The site on the hydrogenase assembly protein HypC asks a binder to cover a largely oily surface without leaving its polar groups stranded. Methionine, phenylalanine, leucine and isoleucine side chains from helices, strands and loops lie among acidic residues, amides and stretches of backbone that need hydrogen-bond partners once water is displaced.

Target sequence: MCLAVPMKVIEIDGNQAKVEMGGTMRTVGLDIIDPLPKVGDYVIVHAGFVINIIDEAEAQVILQDFQQMFGDDYEALI

Starting nanobody (VHH): QVQLQESGGGLVQAGGSLRLSCAASGTIRLIVAAGWYRQAPGKERELVASILDGGGTKYADSVKGRFTISRDNAKNTVYLQMNSLKPEDTAVYYCAVIALRADSPGYIGRYWGQGTQVTVSS

The predicted pose of the binder on its target:
Amino acid sequence: MCLAVPMKVIEIDGNQAKVEMGGTMRTVGLDIIDPLPKVGDYVIVHAGFVINIIDEAEAQVILQDFQQMFGDDYEALI
Amino acid sequence: QVQLQESGGGLVQAGGSLRLSCAASGTIRLIVAAGWYRQAPGKERELVASILDGGGTKYADSVKGRFTISRDNAKNTVYLQMNSLKPEDTAVYYCAVIALRADSPGYIGRYWGQGTQVTVSS
């Protein structure tokens, strides 16, 4: 599964994090990201792993763009 | 930087087909999402079709069943196959992508192409 949508880090536990977008939460790996994200950071997840940390302001703009492009149920498409 | 180049527009008879291409170039790490928009003279721009990195798609009701969005990740190219074209599909079509840049870690942005004219004659 490939999830390239900005997601917010809710919890970090060792080499894993819980991330959220809308009402959807997922557990993702931190094995290939350095430096590690912090709780509250926005991240890009690809193939189950965090691959980048992004600026919160840019994340919010892009999430609005996602809603515009895919409507209210875009989470079901991911 | 990211640049988008649309191609494939032109004049076509009603009932015909066209395939639009949007080639993204520059320092791209990942195209997170892409879409095709269109704008006819005197009308607001509207979303026609969109596609996520994972393959999920969405279409405007007016084109559903006739248009297909797709992407080729190896070429960083997004396509719009337009079948059964109608005069009301006449518009300038714009490609947009949401891309993670390779040259600016932590930056993600939306980029627009210049537009390509599609004219459908009756």

Residues are numbered sequentially along each chain, not by an antibody scheme. Nothing here was measured: the structures and all effects on binding came from a structure prediction model and are, presumably, reasonable guesses.

At the start, binder A33 in CDR1, framework L47, and S50 and L52 in CDR2 gathered around the target's hydrophobic patch of F66, M69 and F70. In CDR3, I98 lay along target I62, D65, F66 and M69. This nanobody was the first working design.

## Step 1: position 35

Changing G to S at position 35 in CDR1 was predicted to be harmless but brought no gain, and it was not kept. Both residues only grazed target M69, so the small hydroxyl side chain apparently fitted without finding anything useful to do.

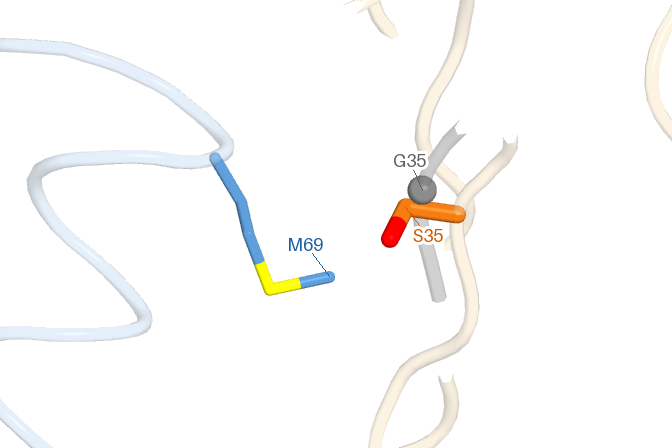
G to S at position 35 beside target M69, with the old residue in gray, the new in orange and target residues in blue. Throughout, dashed lines are the polar contacts of just the one model drawn; the text goes by what most predictions agree on, which may be fewer bonds.

## Step 2: positions 50 and 107

Together, S to Y at position 50 in CDR2 and Y to T at position 107 in CDR3 were disfavored by the calculation and dropped. Binder S50 had touched target M69 and F70 and hydrogen-bonded to the M69 backbone, while binder Y107 had rested on target E58. The variant could not be placed reliably. Tyrosine may have been too bulky for the serine's niche, but neither mutation was tested alone.

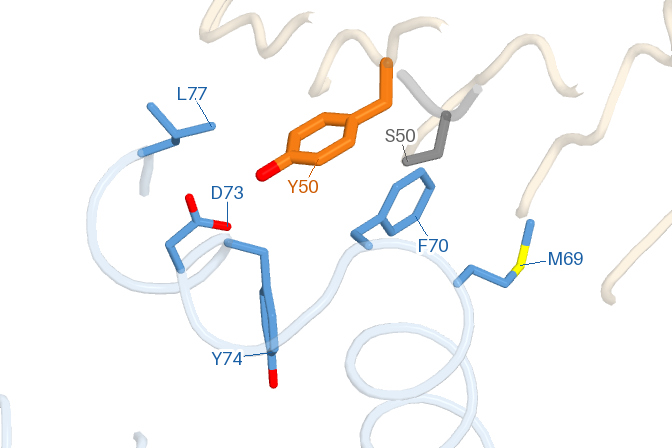
S to Y at position 50, with target M69, F70, D73, Y74 and L77.

## Step 3: positions 52 and 106

Pairing L to T at position 52 in CDR2 with G to P at position 106 in CDR3 gave a predicted loss, and the working design stayed unchanged. Binder L52 had nestled among target F66, F70, L77 and I78, whereas G106 had hardly reached the target. With no dependable model of the new complex, contacts could not show which mutation was responsible.

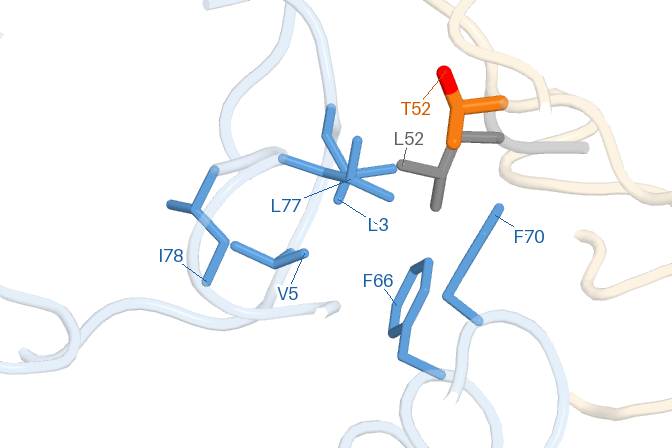
L to T at position 52, with target L3, V5, F66, F70, L77 and I78.

## Step 4: position 110

The mutation of R to K at position 110 in CDR3 was expected to enhance affinity and entered the working design. Lysine kept arginine's packing and salt bridge with target D65 but gave up its hydrogen bond to target Q68. The slimmer cation may have fitted more easily beside the helix, although the contacts alone did not explain the gain.

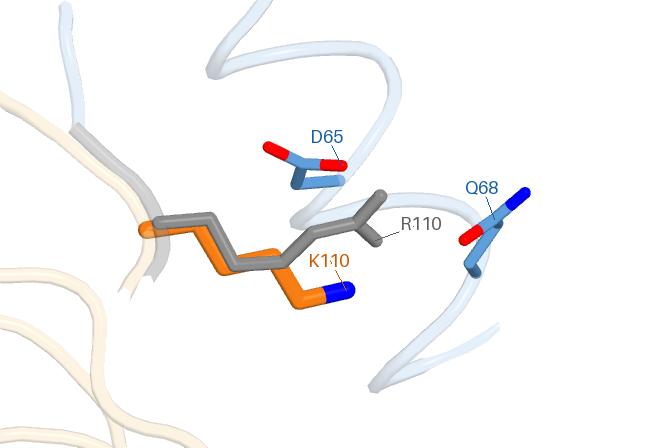
R to K at position 110, with target D65 and Q68.

## Step 5: positions 106 and 107

With G to P at position 106 and Y to N at position 107, both in CDR3, predicted binding was stronger, and both were carried forward. Where glycine had only skimmed the surface, proline lay against target I51 and its backbone hydrogen-bonded to target N52. Binder N107, like the tyrosine before it, made only glancing contacts.

The surroundings shifted too. Binder P105 met target N52 and binder I108 met target I44, while binder L30, I98 and L100 lost contact with target H46, I62 and N52, respectively. Proline restricts the backbone and may have held the loop against the target's strand, but the credit belonged to the pair.

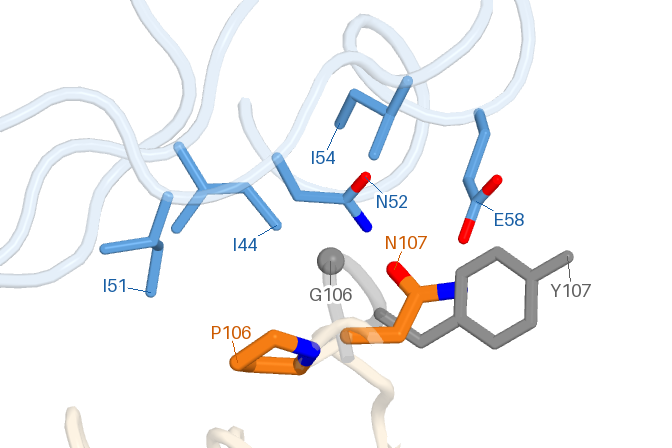
G to P at position 106 and Y to N at position 107, with the old binder laid onto the new pose near target I44, I51, N52, I54 and E58.

## Step 6: position 32

The change of V to N at position 32 in CDR1 was favored by the calculation and adopted. Asparagine preserved valine's contacts with target L3, A4 and F66 and added a hydrogen bond to the A4 backbone. A compact amide probably suited this spot by satisfying a polar group in otherwise greasy surroundings. Elsewhere, binder L30 and I108 gained contact with target L3 and A4, respectively, and binder N107 hydrogen-bonded to target E58, though binder L52 left target F66.

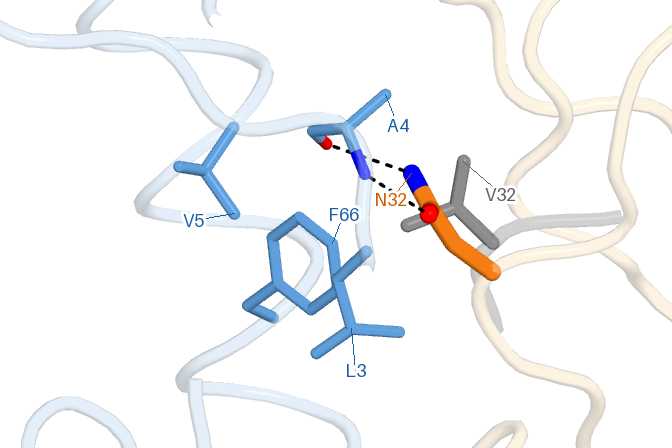
V to N at position 32, with target L3, A4, V5 and F66.

## Step 7: position 58

Mutating K to N at position 58 in CDR2 left predicted binding about the same, so lysine stayed. It had leaned on target F70, hydrogen-bonded to that residue's backbone and formed a salt bridge with target D73. Asparagine instead bonded to the backbone of target M69. The salt bridge was evidently worth little, as is common when water competes for the charges.

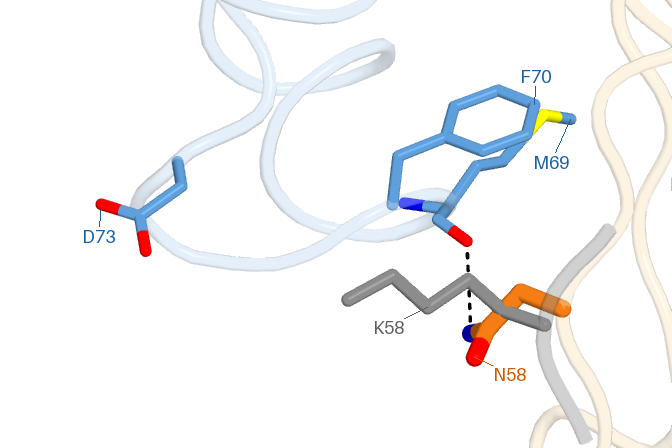
K to N at position 58, with target M69, F70 and D73.

## Step 8: position 32

Going from N to F at position 32 was expected to reduce affinity sharply, and asparagine was retained. Phenylalanine still touched target A4 and F66 but lost target L3 and the backbone hydrogen bond. Binder A33 gained target F66, yet binder L30, K58 and L100 each lost an interaction. Because valine had also lacked the hydrogen bond, the size of the loss suggested that the ring's bulk mattered as well.

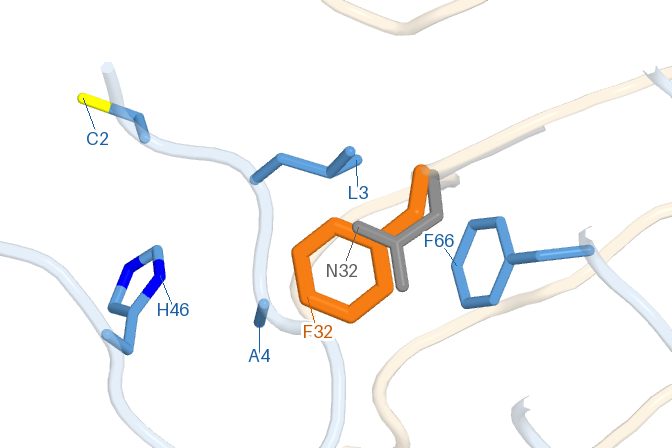
N to F at position 32, with target C2, L3, A4, H46 and F66.

## Step 9: position 58

Changing K to Y at position 58 was neutral in the calculation and was not adopted. Tyrosine merely brushed target M69, giving up lysine's interactions with target F70 and D73. Their loss at no apparent cost again suggested that this position contributed little.

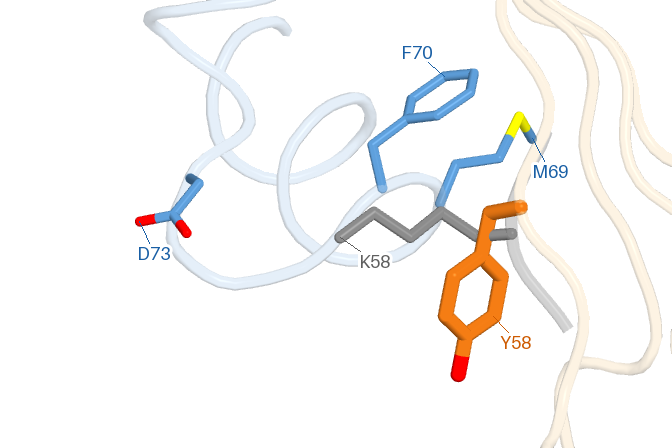
K to Y at position 58, with target M69, F70 and D73.

## Step 10: position 35

The mutation of G to P at position 35 was predicted to be very harmful and was discarded. Proline made fuller contact with target M69 than glycine had. Binder A33, however, moved from target F70 to M69, binder L47 picked up target Q68, and binder K58 lost its polar links. Since serine had been tolerated, the likely trouble was proline's constrained backbone and missing amide hydrogen, which can distort a strand.

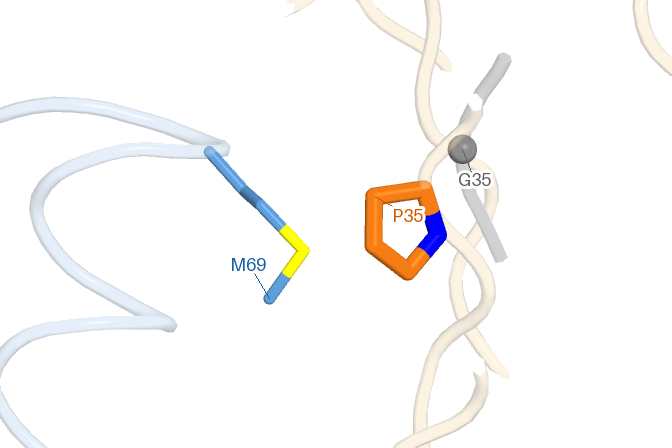
G to P at position 35, with target M69.

## Step 11: position 96

After A to V at position 96 in CDR3, predicted binding was weaker, so alanine remained. Valine pressed against target M69, which alanine had scarcely reached. The added contact did not explain the loss, though a branched side chain may have crowded the base of the loop.

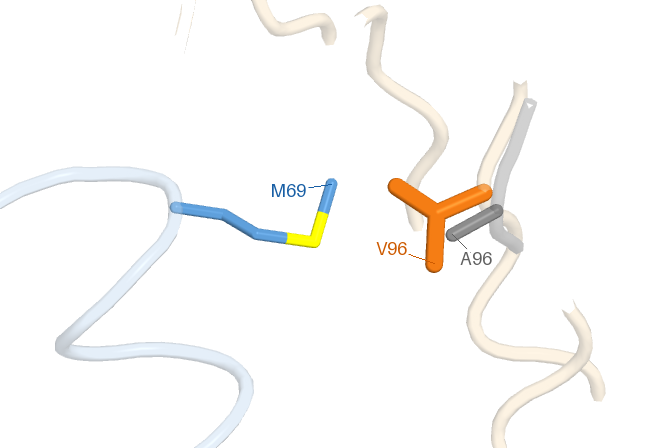
A to V at position 96, with target M69.

## Step 12: position 52

On its own, L to T at position 52 produced a large predicted loss and was rejected. Leucine had touched target L3, F70 and L77, whereas threonine no longer reached L3. A shorter, partly polar side chain probably filled this hydrophobic hollow poorly, which also made it a plausible cause of the loss in step 3.

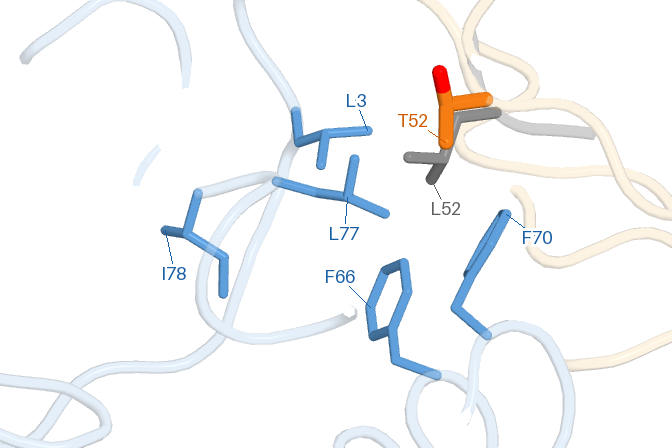
L to T at position 52, with target L3, F66, F70, L77 and I78.

## Step 13: position 56

Changing G to I at position 56 in CDR2 was predicted to be helpful, and it joined the working design. Glycine had made only faint contact with target F70, while isoleucine settled against target L77. The new side chain seemingly extended coverage of the oily patch already engaged by binder L52.

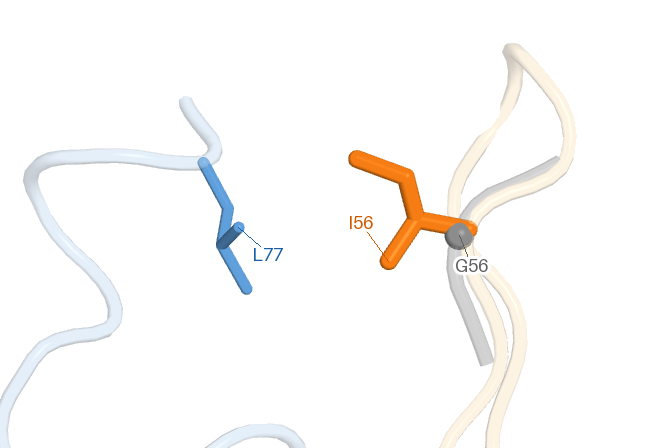
G to I at position 56, with target L77.

## Step 14: position 58

Tried again with binder I56 present, K to N at position 58 made no appreciable predicted difference and was left out. Lysine by now only rested against target F70, and asparagine hovered at the edge of target M69 and F70. There appeared to be little to lose.

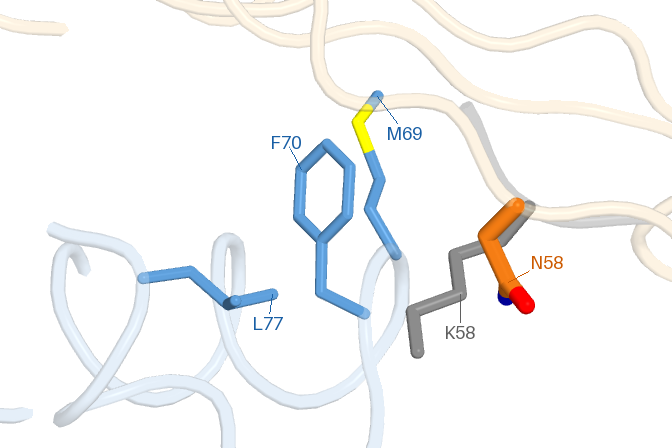
K to N at position 58, with target M69, F70 and L77.

## Step 15: positions 29 and 102

The combination of R to L at position 29 in CDR1 and A to S at position 102 in CDR3 was expected to reduce affinity, and neither was kept. Neither position held a consistent contact with the target before or after. Binder A33 gained contact with target F66, which left the loss unexplained.

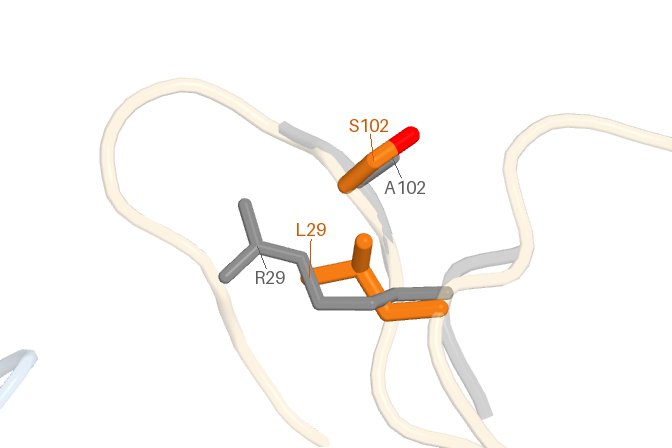
R to L at position 29 and A to S at position 102, with no target residue near enough to draw.

## Step 16: position 56

The change of I to T at position 56 was predicted to be harmless, without benefit, so isoleucine stayed. Both residues lay against target L77. Threonine shares isoleucine's branching near the backbone, and its shorter side chain was apparently enough here.

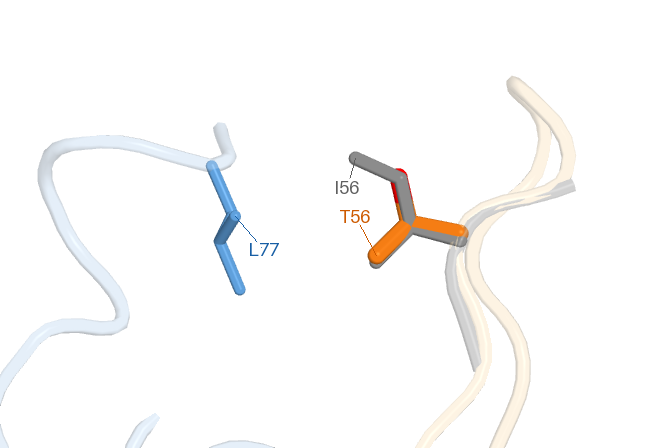
I to T at position 56, with target L77.

## Step 17: position 100

Mutating L to I at position 100 in CDR3 was strongly disfavored by the calculation, and leucine was retained. Leucine had spanned target A4, H46 and I51, but its isomer reached only A4. Binder L52, N107 and I108 also lost their links to target I78, E58 and A4, respectively, although binder A33 gained target F66. Moving the branch toward the backbone probably spoiled a close fit and unsettled the wider interface.

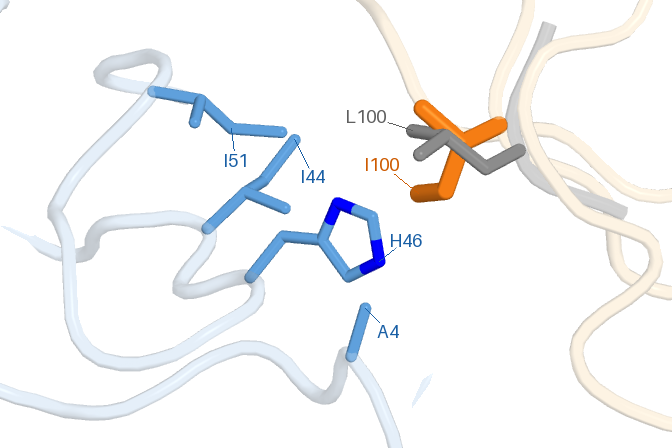
L to I at position 100, with target A4, I44, H46 and I51.

## Step 18: position 102

Alone, A to S at position 102 left predicted binding essentially unchanged and was not carried forward. Neither residue engaged the target steadily. This pointed to the replacement of binder R29 as the likely source of the loss in step 15, perhaps through loop shape or overall charge.

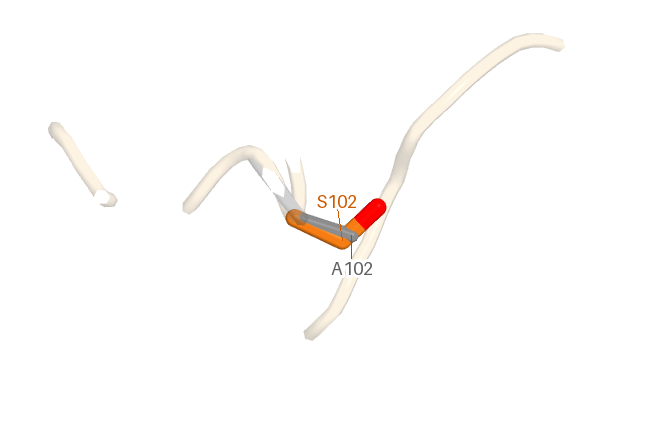
A to S at position 102, with no target residue near enough to draw.

## The design and the target's preferences

The best design was the one reached in step 13: QVQLQESGGGLVQAGGSLRLSCAASGTIRLINAAGWYRQAPGKERELVASILDGGITKYADSVKGRFTISRDNAKNTVYLQMNSLKPEDTAVYYCAVIALRADSPPNIGKYWGQGTQVTVSS

It carried V to N at position 32, G to I at position 56, G to P at position 106, Y to N at position 107 and R to K at position 110. Its predicted binding was far stronger than that of the starting nanobody, and its interface was modelled with confidence.

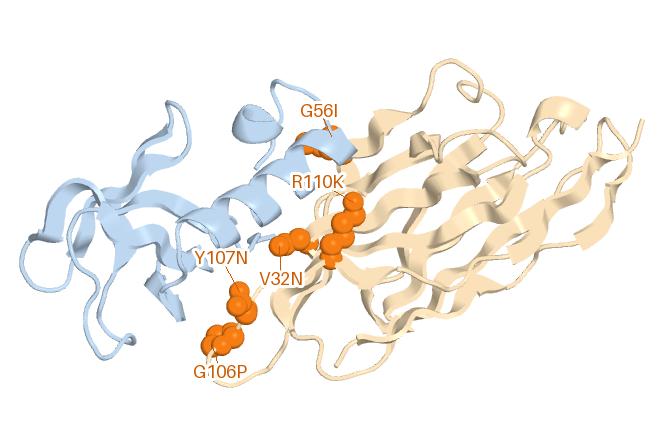
The whole final complex, with the target in pale blue, the binder in pale orange and the side chains that differ from the start as orange spheres.

The predictions favored closely fitted aliphatic side chains at the heart of the interface: binder L52 against target L3, F66, F70, L77 and I78, and binder L100 across target A4, H46 and I51. Binder I98 and I108 added hydrophobic contact but were never varied. At the rim, either isoleucine or threonine at binder position 56 served to cover target L77.

Among these oily contacts, the favored design used small polar residues to bond to the target's backbone, with binder N32 meeting target A4 and binder S50 meeting target M69. In CDR3, the calculation preferred P106 and N107 as a pair, beside target I51, N52 and E58, and lysine over arginine at position 110, beside target D65. Binder positions 58 and 102 tolerated the replacements tried singly.

The predictions argued against an aromatic ring at binder position 32, proline at 35, threonine at 52, valine at 96, isoleucine at 100 and, less directly, leucine at 29. Added hydrophobic contact was not enough by itself, and the modelled site appeared to reward side chains whose size and branching matched the space available.